Side-chain changes in an antibody Fv against archaeal ribosomal protein S8

This site on the archaeal 30S ribosomal protein S8 poses a mixed chemical problem. An exposed loop and its neighboring helices and strands place aromatic and aliphatic groups beside charged ones, so a binder must cover nonpolar surface without stranding polar atoms. The binding effects described here may be plausible, but they and the structures are computed, not measured.

Target sequence: MLHDPLADAISAVRNAEKAGKRECTIGKNSKMIREVLARMQETGYIEKFEVADTARGGKIKVLLSGKINDCKVIVPRYFVKKDEYEQWEKQFLPASGVGILLVSTSKGLASHRDVRGKLGGALVAYVY

Starting Fv: VH: QVQLVQSGAEVKKPGASVKVSCRASGYTYKKYAVSWVRQAPGQGLEWMGWIIFNSEPTDYSQKLQGRVTMTTDTSTNTVYMELRTLQSDDTAVYYCARDDLGGDDGDYYGGMDVWGQGTTVTVSS VL: DVVMTQSPLSLPVTLGQPASISCRSSQSLDDEFVQSYLNWFQQGPGQSPRRLIYKISNRDSGVPDRFSGSGSGTDFTLKISRVEAEDVGVYYCMQFYRNVVTFGGGTKVEIK

Numbering is sequential along each chain. Binder residues are marked heavy or light, and all others belong to the target. Each candidate is built on the running best and compared with it.

(1) The first candidate combines heavy Y32H with light Q35Y/S57H. Heavy Y32 grazes Q91, light Q35 packs and hydrogen-bonds with R77, and light S57 grazes H3. Predicted binding stays about level, and the starting design is retained. The new tyrosine still packs on R77 but contacts and hydrogen-bonds to D4, while light H57 bonds to H3. These new polar contacts may merely offset the lost one.

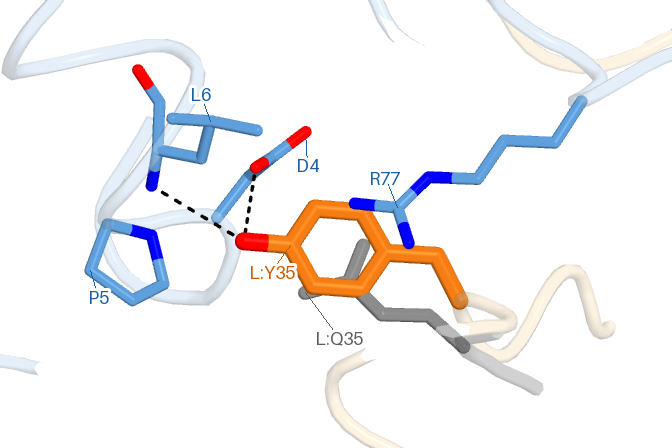
Light Q35Y with target D4, P5, L6 and R77; close-ups show the old side chain in gray, the new in orange and target residues in blue. Only one of the repeated predictions is pictured each time, with dashes for its possible hydrogen bonds; only those that persist from model to model count as bonds in the text.

(2) Heavy N54G/Y108G and light V34I alter residues that only brush Q91, V75 and R77, respectively. The candidate is predicted to enhance affinity and becomes the running best. Neither glycine makes steady contact, and light I34 lightly touches R77 and A122. These contacts do not explain the gain.

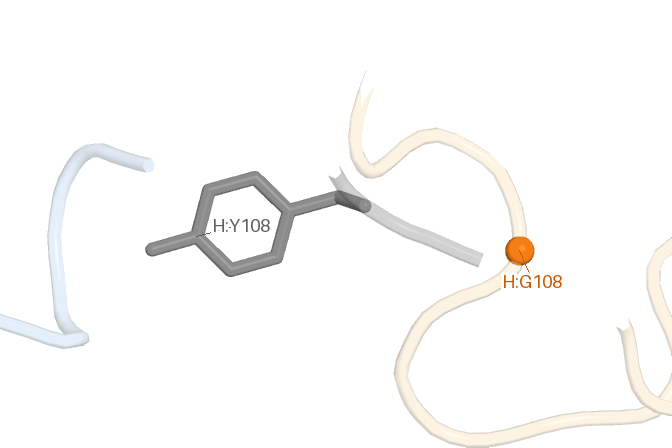
Heavy Y108G, with the old binder laid onto the new pose and no target residue near enough to draw.

(3) Light F33W changes a CDR-L1 residue that packs on K31 and M32 and bonds to R77 through its backbone. With this change applied, predicted binding is enhanced, and it is carried forward. Tryptophan keeps the backbone bond and spans helix residues M32 and E35 and strand residues S104, L109 and V124. The larger ring probably fills this partly nonpolar patch better, outweighing the lost contacts of heavy K31 with Y126 and heavy L101 with F92.

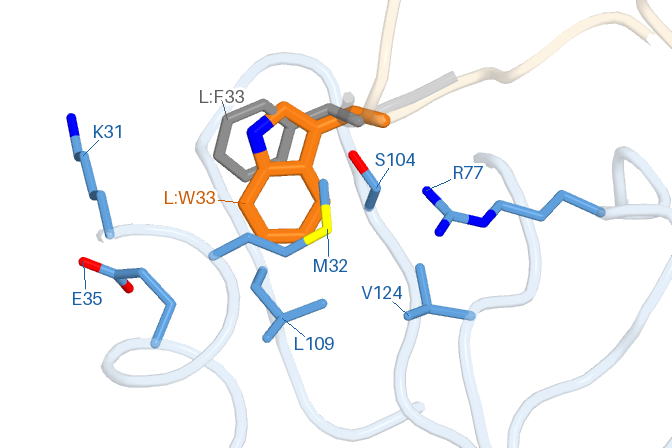
Light F33W with target K31, M32, E35, R77, S104, L109 and V124.

(4) Heavy S55F/D104Y accompanies light F96Y. Heavy S55 packs and hydrogen-bonds with Q91, heavy D104 grazes K72, and light F96 rests on P76 and Y78. Adopting these changes would bring a predicted loss of binding, so they are dropped. Heavy F55 packs on Q87 and Q91 but lacks a hydroxyl for the hydrogen bond. Light Y96 loses Y78, and heavy W50 loses W88. Poorer packing on these two target rings is a plausible cause.

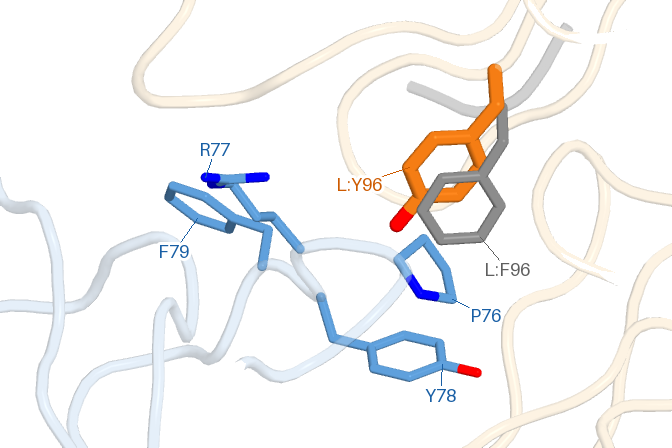
Light F96Y with target P76, R77, Y78 and F79.

(5) Heavy S55Y/G103L and light F96I replace the serine bonded to Q91, a glycine grazing K72, and the ring on P76 and Y78. Once they are made, the modelled interaction is severely undermined, and the running best stands. Heavy Y55 packs on K90 and Q91 and bonds to the K90 backbone, but neither heavy L103 nor light I96 makes steady contact. Heavy I52 also leaves Y78, again suggesting a cost to uncovering that ring.

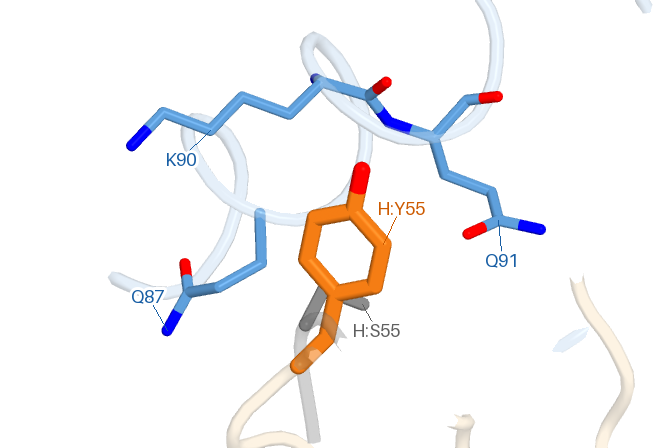
Heavy S55Y with target Q87, K90 and Q91, the old binder laid onto the new pose.

(6) Heavy P57T joins light E32L/F96Q. Heavy P57 packs on Q87 and W88, light E32 packs on M32 with a backbone bond to R77, and light F96 covers P76 and Y78. The resulting complex is expected to be far less stable, and the changes are discarded. No reliable binding arrangement emerges. Polar replacements at two nonpolar contacts could be responsible, though neither is tested alone.

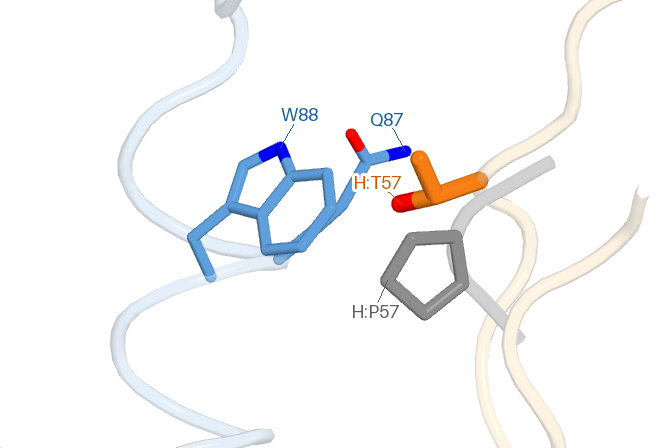
Heavy P57T with target Q87 and W88.

(7) Light K55R/S57N/N99I changes a lysine grazing D4, a serine without steady contact, and an asparagine that packs on F79 and hydrogen-bonds to its backbone. Predicted binding falls sharply, leaving the running best in place. The binder's position is too uncertain to assign contacts. Isoleucine cannot supply the side-chain hydrogen bond to F79, which may contribute.

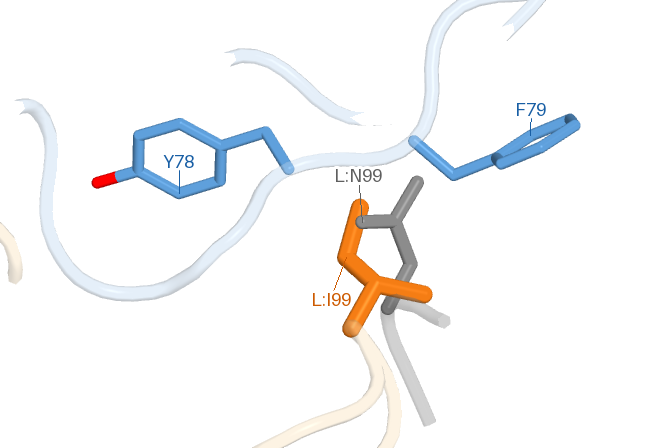
Light N99I with target Y78 and F79.

(8) Heavy I52P is combined with light E32D/W33F. Heavy I52 packs on Y78, W88 and Q91, while the two light residues contact M32 and R77, with the tryptophan extending to the strands. The prediction classes this candidate as strongly affinity-reducing, and it is set aside. No dependable pose is obtained. Reversing the tryptophan change probably hurts, and proline may distort CDR-H2.

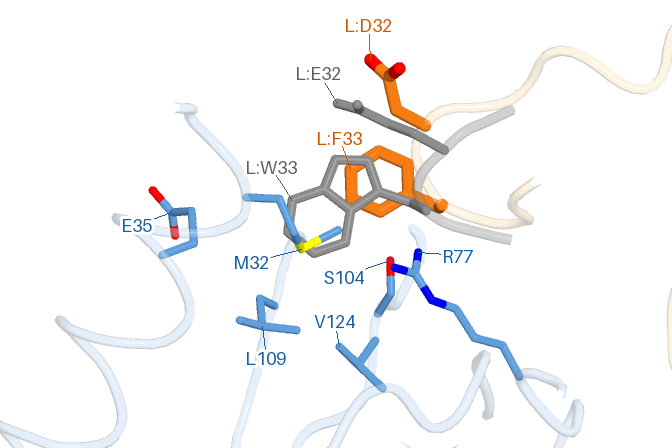
Light W33F and E32D with target M32, E35, R77, S104, L109 and V124.

(9) Heavy A33P/G103S and light E32M replace residues that graze Y78, graze K72, and contact M32 and R77, respectively. With these applied, predicted binding is roughly maintained, and the running best is unchanged. Heavy P33 packs on P76 and Y78, but heavy L101 loses Y78, perhaps an even exchange. Light M32 preserves both contacts of the glutamate, suggesting that a negative charge is unnecessary there.

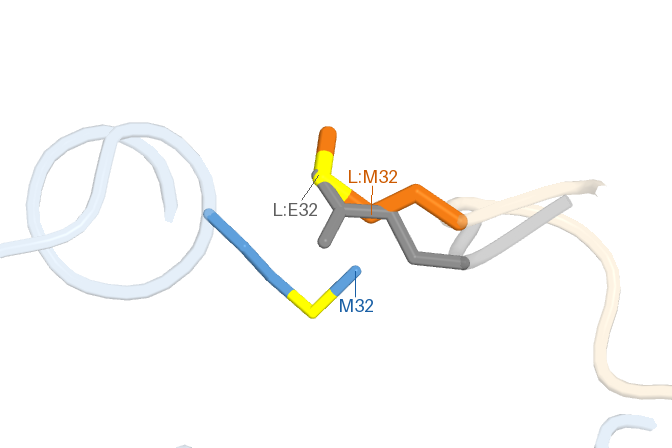
Light E32M with target M32.

(10) Light W33F/Q35Y/F96Y alters the tryptophan between helix and strands, the glutamine bonded to R77, and the ring on P76 and Y78. The computed result is a large loss of binding, so none is kept. Light F33 packs only on M32 and S104, light Y35 contacts R77 without a hydrogen bond, and light Y96 again misses Y78. Reduced nonpolar coverage at two places is the likely reason.

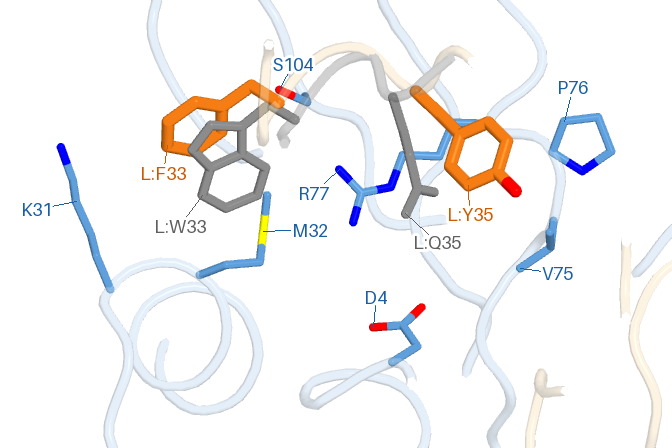
Light W33F and Q35Y with nearby target residues including D4, M32, R77 and S104.

(11) Heavy D99T changes a CDR-H3 aspartate with no steady target contact. Once it is made, the predicted interaction remains much as in the running best, which is retained. Threonine packs on P76 and heavy D104 gains a salt bridge to R14, while light Q35 loses its bond to R77 and light N58 leaves L2. Gains and losses appear to cancel.

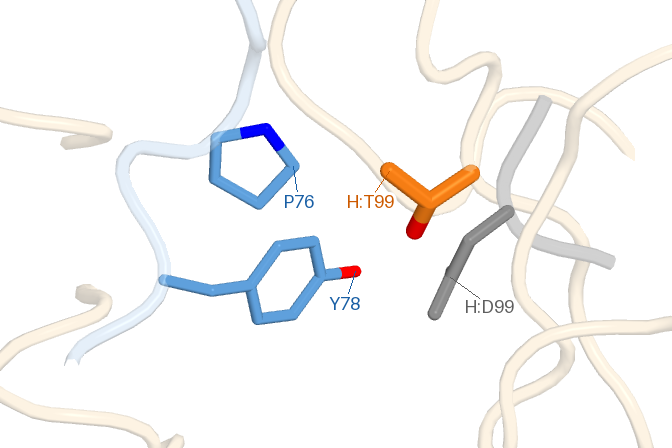
Heavy D99T with target P76 and Y78.

(12) Heavy Y109G and light Q35G/R98G remove side chains that pack on V75, R77 and F79, respectively. The complex is expected to be less stable, and the candidate is dropped. Only light G98 still grazes the target, and light E32 loses its backbone bond to R77. Light I34 moves onto R77 and F79, but apparently cannot make up for the surface left uncovered.

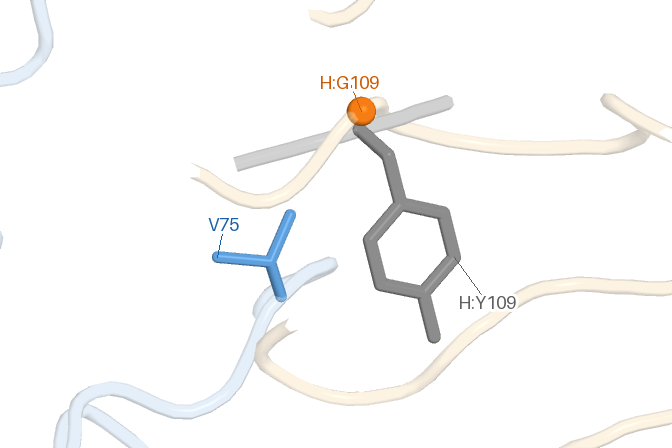
Heavy Y109G with target V75.

(13) Heavy L101I/D105S and light D60S change a leucine on Y78 and two aspartates without steady contact. Predicted binding rises, making this the running best. Heavy I101 stays on Y78, heavy S105 grazes D8, and light S60 remains clear of the target. The gain comes although light Q35 loses its bond to R77 and heavy K31 approaches the like-charged K72. Removing negative charge near D8 might help, but the contacts offer no clear explanation.

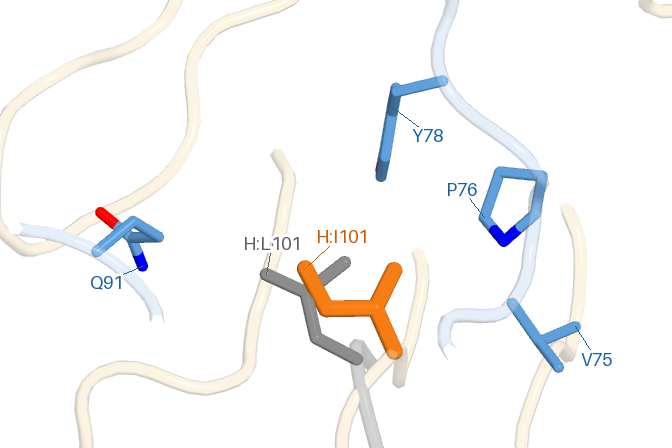
Heavy L101I with target V75, P76, Y78 and Q91.

(14) Heavy D99T/D100N/G102I replaces two CDR-H3 aspartates lacking steady contact and a glycine that grazes K72. The candidate is predicted to enhance affinity and is carried forward. Heavy I102 packs on K72 and F92, heavy I101 also reaches F92, and heavy K31 no longer crowds K72. Heavy I101 and G103 form backbone-to-backbone hydrogen bonds with V75 and V73, suggesting that the loop now lies along the target's strand edge. Since heavy D99T alone was about neutral, the gain probably needs one or both of the other changes.

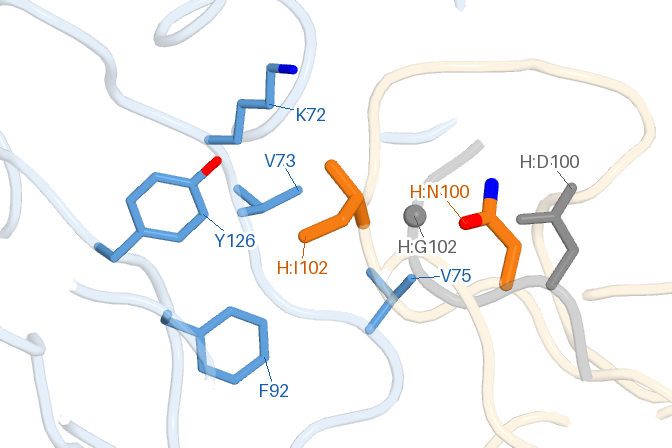
Heavy G102I and D100N with target K72, V73, V75, F92 and Y126.

(15) Heavy D104G removes an aspartate that now forms a salt bridge with K72. With this change applied, predicted binding is reduced, and the aspartate is kept. Glycine merely brushes L2. Losing the charge pair probably explains the decline, possibly together with added loop flexibility.

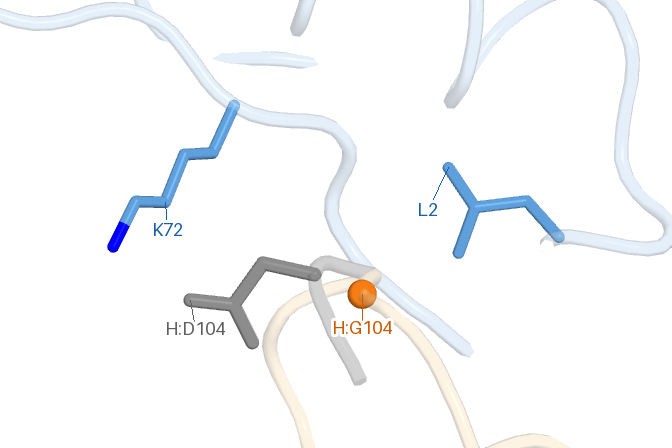
Heavy D104G with target L2 and K72.

Candidate 14 is the best design overall, with a confidently modelled interface and far better predicted binding than the start. It carries heavy N54G/D99T/D100N/L101I/G102I/D105S/Y108G and light F33W/V34I/D60S.

Final Fv: VH: QVQLVQSGAEVKKPGASVKVSCRASGYTYKKYAVSWVRQAPGQGLEWMGWIIFGSEPTDYSQKLQGRVTMTTDTSTNTVYMELRTLQSDDTAVYYCARTNIIGDSGDGYGGMDVWGQGTTVTVSS VL: DVVMTQSPLSLPVTLGQPASISCRSSQSLDDEWIQSYLNWFQQGPGQSPRRLIYKISNRSSGVPDRFSGSGSGTDFTLKISRVEAEDVGVYYCMQFYRNVVTFGGGTKVEIK

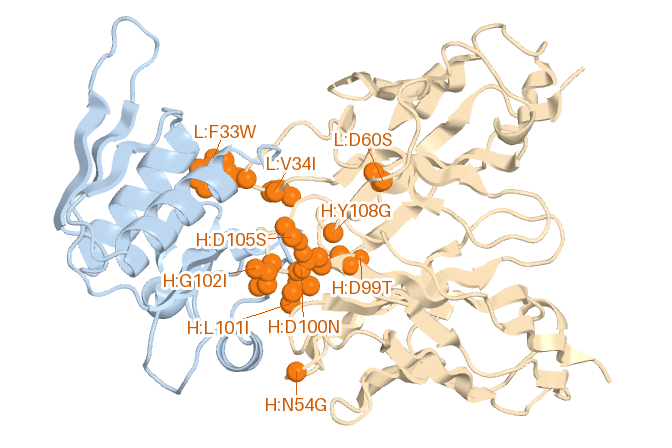
The final complex, with the target in pale blue, the binder in pale orange and side chains that differ from the start as orange spheres.

The predictions favor a binder that covers the target's V75–F79 loop and anchors on both sides of it. Single changes give the clearest support for two features: tryptophan at light 33, spanning M32 to V124, and aspartate at heavy 104, opposite K72.

Evidence from combined changes and modelled contacts favors phenylalanine at light 96 on P76 and Y78, with heavy W50, I52 and P57 covering Y78 and W88 between them. Branched nonpolar side chains suit heavy 101 and 102 beside F92, and heavy Y109 covers V75. Small polar side chains suit heavy 55 and light 99, where they bond to Q91 and the F79 backbone.

The predictions argue against shrinking light W33, removing the charge at heavy 104, or stripping several packing side chains to glycine. Every candidate that replaces light F96 also fares worse, although that position is never changed alone.